A binder at this site on the DUF2190 domain-containing protein faced a mixed chemical problem. Strands, loops and a helical segment presented aliphatic and aromatic side chains among an aspartate, a glutamine and exposed backbone groups, and covering such a surface means replacing the hydrogen bonds that its polar atoms would otherwise make with water.

Target sequence: MAQPGFIRNFVAVATIAANRLVAVSALEDFQVIGATDASAVFAGVTEQGTDNHLRVDVVMTQSAPVEFGGDIAAGDLIVADADGKAIAFVLADYSGETQIHVAGWALEEGDAGTIGDIFLAPQLIATIPA

Starting nanobody: EVQLVESGGGLVKPGGSLRLSCAASGFTVSGYLMFWFRQAPGKEREFVSAIDRRGSISYADSVKGRFTISRDNAKNSLYLQMNSLRAEDTAVYYCVTLVPEEFGLGRYWGQGTLVTVSS

Every structure and binding effect described here came from computation, with none measured. Numbering runs sequentially along each chain rather than by an antibody scheme. Each edit was made to the nanobody, starting from the best design so far, and only predicted improvements were carried forward.

The first round made R53Y in CDR2. The arginine had formed a salt bridge with target D76, hydrogen-bonded to the backbone of target A74, and rested against target G75 and D76. With R53Y, the binder was predicted to bind far less tightly. No reliable bound arrangement emerged, so the reason could only be inferred: a neutral, rigid ring probably could not replace a charged group that served both a carboxylate and the nearby backbone.

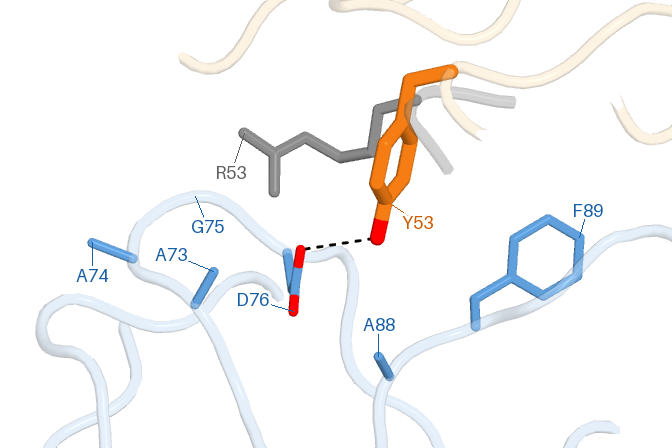
R53Y near target A74, G75 and D76, with the old side chain gray, the new one orange and the target's residues blue. The close-ups each come from a single predicted structure, whose polar contacts are dashed; some don't hold up in repeat predictions, and the text doesn't count them.

Next came E102T in CDR3, where the glutamate had only grazed target F119. Incorporating it left predicted affinity about the same. Threonine was just as peripheral. Hydrogen bonds appeared from binder R53 to the backbone of target G75, and from the backbone of binder G104 to target W105, without evident benefit.

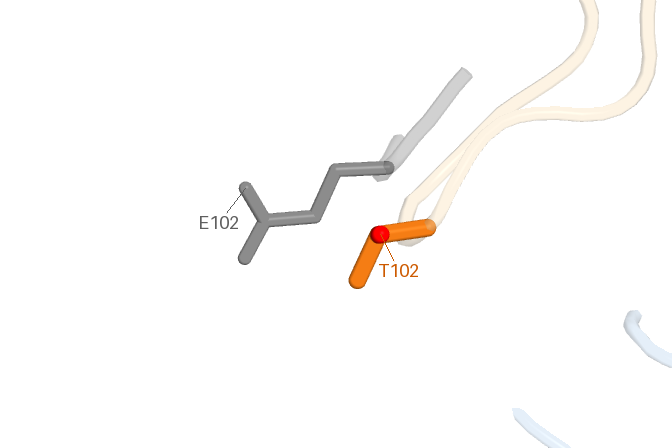
E102T, with no target residue close enough to be drawn.

Round three made A50K in CDR2, replacing a methyl group that lay against target L91. Versus the best design so far, it was computed to bind far worse, and the binder could not be placed with confidence. A long, charged side chain probably had neither room nor a polar partner beside that leucine.

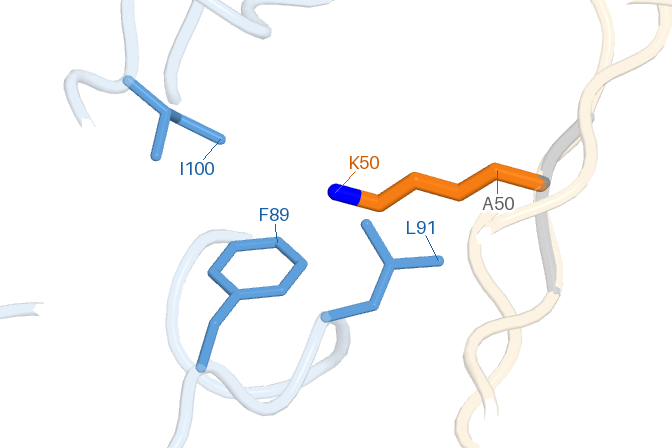
A50K laid onto the earlier design's pose, with target F89, L91 and I100.

The edit S58A removed the hydroxyl from another CDR2 residue touching target L91. With it, the modelled binder held the target more tightly, and S58A was carried forward. Alanine kept the leucine contact, plausibly without the cost of shielding a hydroxyl from water. Elsewhere, binder F47 gained contact with target I128, while binder R53 and L105 eased away from target D76 and Q123, respectively. The hydrogen bonds seen with E102T also appeared, but having brought no gain there, they were unlikely to explain this one alone.

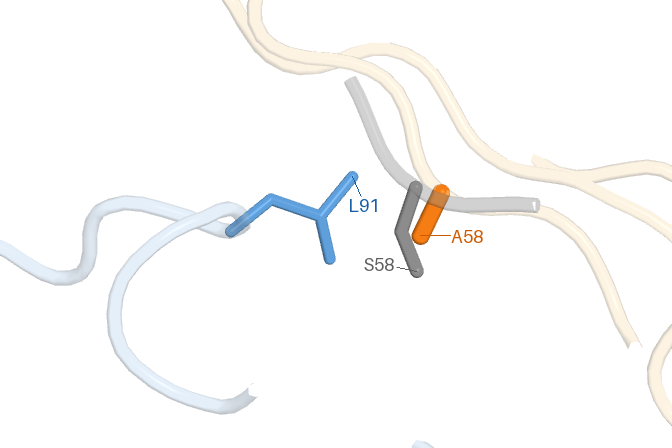
S58A beside target L91.

Round five made R107V in CDR3. The arginine had hydrogen-bonded to target Q123 and the backbone of target L124 and I125, while lying against I125. Incorporating valine sharply reduced predicted affinity. It scarcely reached target Q123, and the backbone bonds from binder G104 to target W105 and from binder L105 to target Q123 both vanished. The arginine's long polar reach seemed to help hold the neighbouring loop against the target.

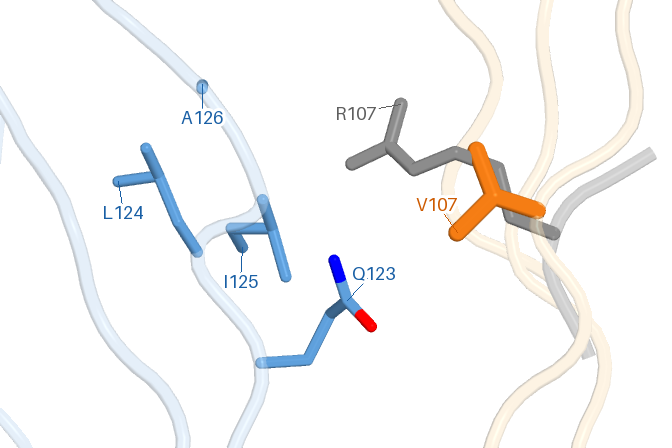
R107V with target Q123, L124, I125 and A126.

The following edit, E102V, returned to the glutamate at the edge of target F119. Against the best design so far, it was predicted to bind about equally well. Valine hardly met that ring either, and binder R53 lost its bond to the backbone of target A74 at no apparent cost. As with threonine, the side chain probably lay too far out to matter.

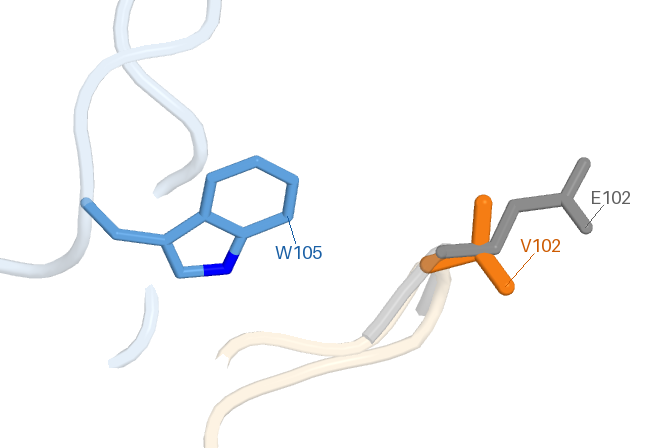
E102V near target W105.

Round seven made R54Y in CDR2, where the arginine had formed a salt bridge with target D76. With R54Y, the binder was predicted to bind more tightly, and the edit joined S58A in the best design so far. Tyrosine both hydrogen-bonded to the aspartate and lay against it. Since binder R53 already paired with that charge, a ring offering surface contact and a hydroxyl may have been worth more than a second cation.

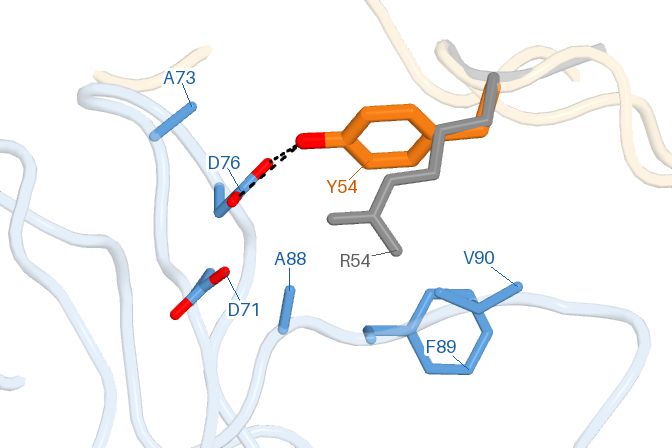
R54Y among target A73, D76, A88, F89 and V90.

In CDR3, L105F replaced a leucine that had nestled against target L77 and W105 and bonded through its backbone to target Q123. Incorporating it reduced computed affinity. The ring kept both hydrophobic contacts and also touched target V102, G104, A121 and Q123. However, the backbone bond to target Q123 was gone, as was that from binder G104 to target W105. The extra bulk probably displaced the loop, at a cost that wider contact did not repay.

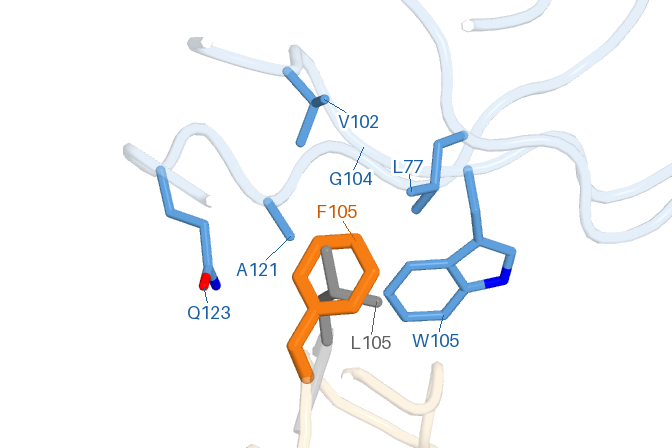
L105F among target L77, V102, G104, W105, A121 and Q123.

Round nine made R107I, at the arginine then bonded to target Q123 and the backbone of target I125. Versus the best design so far, it was predicted to bind worse. Isoleucine leaned on target Q123, but its side chain could form no hydrogen bonds. Binder L105 again lost its backbone bond, and binder F35 lost contact with target I125. A larger hydrocarbon apparently could not do the arginine's polar work either.

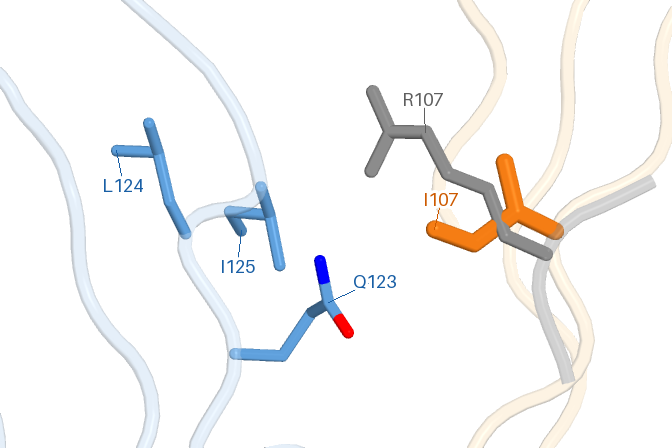
R107I with target Q123, L124 and I125.

The edit A58M lengthened the side chain resting on target L91. With it, the modelled binder bound about as tightly, so alanine stayed. Methionine kept that contact and reached target Y94 and I128. Taken with S58A, this suggested that the position favored nonpolar character and had room for a longer chain, though the added contacts brought no net gain.

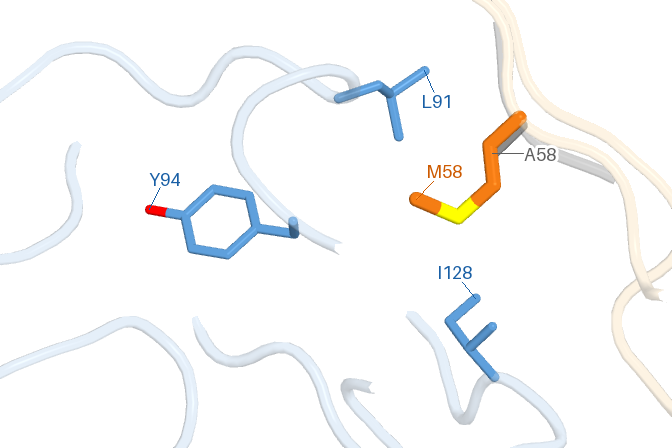
A58M with target L91, Y94 and I128.

Round eleven made Y54K, replacing the tyrosine that touched and hydrogen-bonded to target D76. Incorporating lysine lowered predicted affinity. It only brushed target D76 and V90, and a new contact between binder D61 and target A130 did not compensate. Both arginine and lysine had now fallen short of tyrosine, suggesting that fit against the aspartate mattered more here than positive charge.

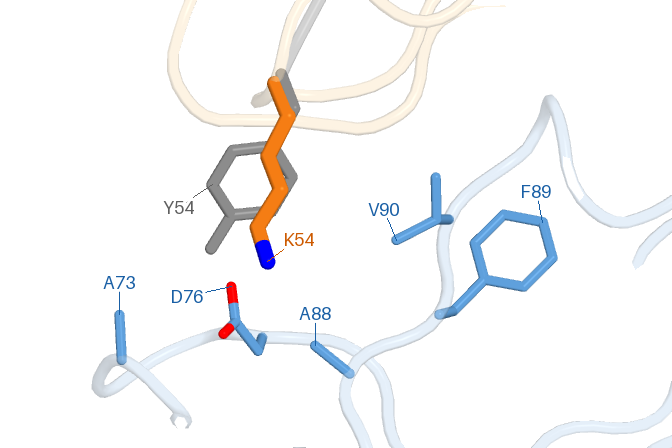
Y54K among target A73, D76, A88, F89 and V90.

Next, P100L changed the CDR3 proline that sat against target W105. Compared with the best design so far, it was computed to bind far worse. Leucine still met the tryptophan and added target G75, but binder G104 and L105 lost their backbone bonds to the target, and binder F35 left target I125. Proline restricts backbone rotation, so it had probably helped to shape the loop for those bonds.

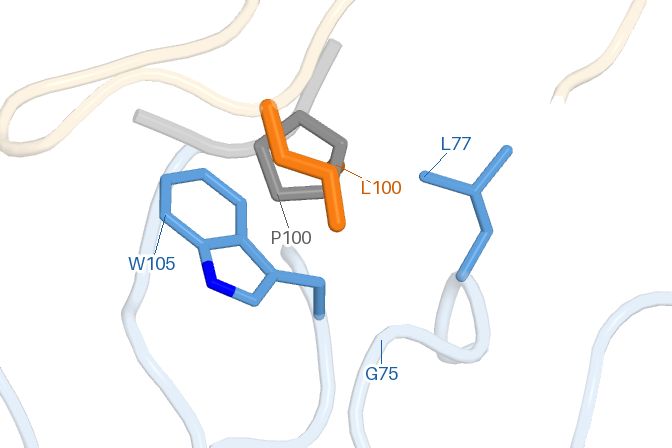
P100L with target G75, L77 and W105.

Round thirteen, R107E, reversed the charge of the residue bonded to target Q123 and the backbone of target I125. With it, the binder was predicted to bind less tightly. Glutamate made only glancing contact with target Q123, and binder L105 lost its backbone bond, although binder F47 gained contact with target T127. Neutral replacements had also suffered, so the likely common cause was the loss of arginine's reach and hydrogen-bond donors.

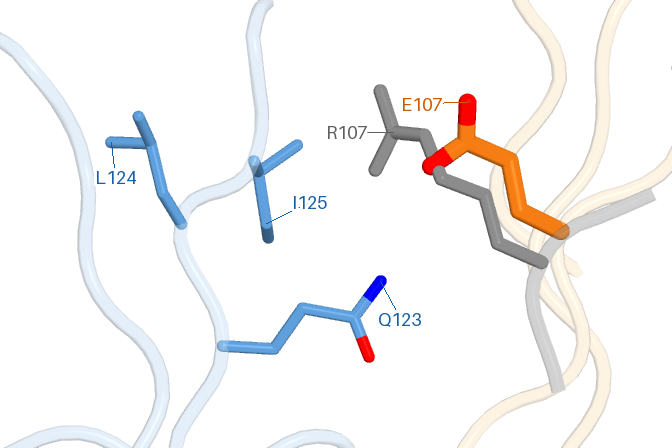
R107E with target Q123, L124 and I125.

In CDR1, L33Y replaced a leucine lying against target L77 and F89. Incorporating it greatly reduced predicted affinity. Tyrosine retained both contacts and even added a hydrogen bond to the backbone of target F89, while binder F35 lost touch with target I125. Crowding was possible, but the contacts did not explain so large a drop.

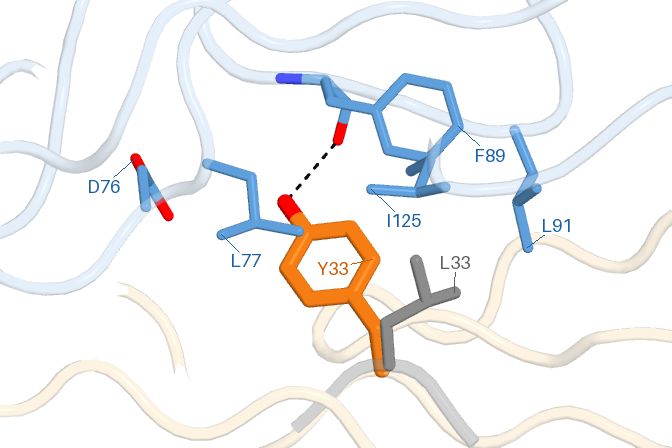
L33Y among target D76, L77, F89, L91 and I125.

Round fifteen, F103Y, added a hydroxyl to a CDR3 ring that had only skimmed target F119. Versus the best design so far, it was predicted to bind about equally well. The contact remained marginal, and binder D61 met target A130 without benefit. The hydroxyl probably stayed in water.

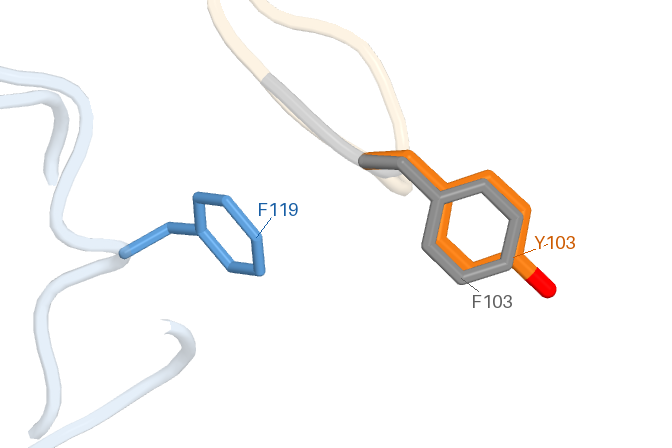
F103Y beside target F119.

The edit E101F replaced a CDR3 glutamate at the fringe of target W105. With it, the modelled binder held the target about as tightly as before. Phenylalanine remained at the fringe, and binder D61 again touched target A130. An aromatic ring seemed to offer little where the loop did not press it against a partner.

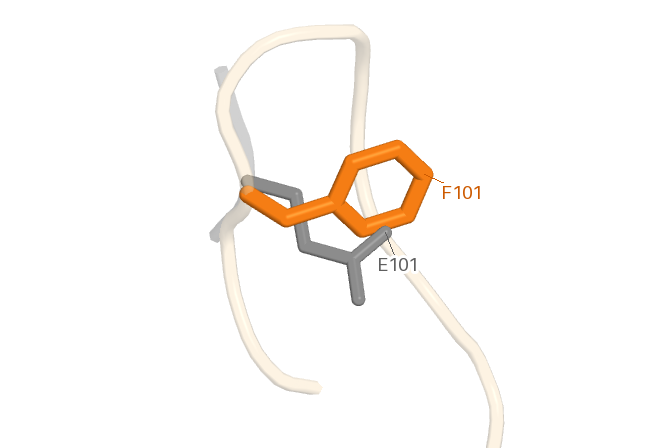
E101F, with no target residue near enough to be drawn.

Round seventeen made L105M, at the leucine that lay against target L77 and W105 and bonded through its backbone to target Q123. Incorporating methionine reduced predicted affinity. It kept target L77 and reached target G104 and A121, but gave up both the tryptophan contact and the backbone bond. Phenylalanine had lost that bond too, suggesting that leucine's compact, branched shape let the loop seat properly.

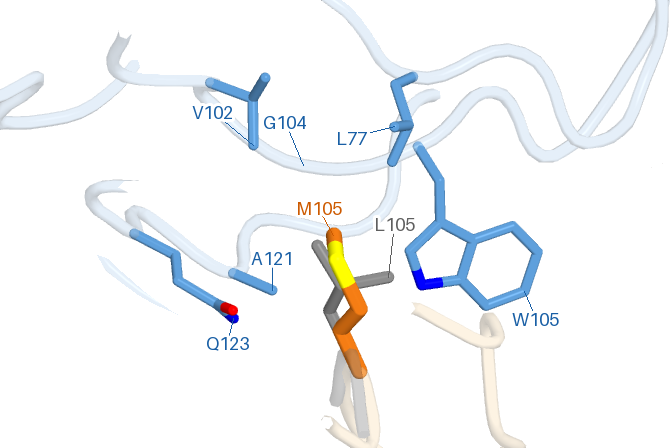
L105M among target L77, G104, W105, A121 and Q123.

Round eighteen made S56T in CDR2, where serine had touched target L91 and hydrogen-bonded to the backbone of target A92. Versus the best design so far, it was predicted to bind about equally well, and serine was retained. Threonine bonded to the backbone of both residues and rested on target A92, while binder F35 lost contact with target I125. The shared hydroxyl probably let either residue serve.

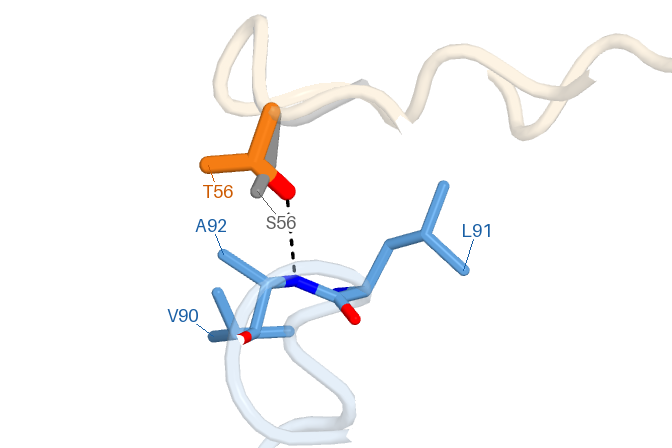
S56T with target V90, L91 and A92.

The best design overall carried R54Y and S58A. It was predicted to bind far better than the starting nanobody, with moderate confidence in its modelled interface.

Final nanobody: EVQLVESGGGLVKPGGSLRLSCAASGFTVSGYLMFWFRQAPGKEREFVSAIDRYGSIAYADSVKGRFTISRDNAKNSLYLQMNSLRAEDTAVYYCVTLVPEEFGLGRYWGQGTLVTVSS

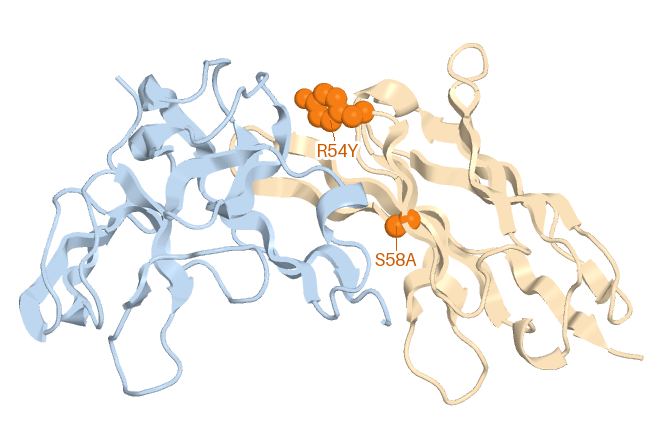
The whole final complex, with the target pale blue, the binder pale orange and the side chains from R54Y and S58A as orange spheres.

Around target D76, the predictions favored a division of labor: arginine at binder position 53 for the salt bridge and backbone bonds, and tyrosine at 54 for close contact and a hydrogen bond. Around target L91, they favored a small residue at binder position 50, a nonpolar one at 58, and either serine or threonine at 56. Against target L77, F89 and W105, they preferred leucines at binder positions 33 and 105 and proline at 100, with arginine at 107 bonding to the target strand from Q123 to I125.

They disfavored replacing either of those arginines or the proline, placing lysine at binder position 50 or 54, and exchanging the leucines for larger or longer side chains. Extra contacts did not pay when the CDR3 backbone bonds were lost. Binder positions 101 to 103 tolerated every edit tried but offered no predicted gain.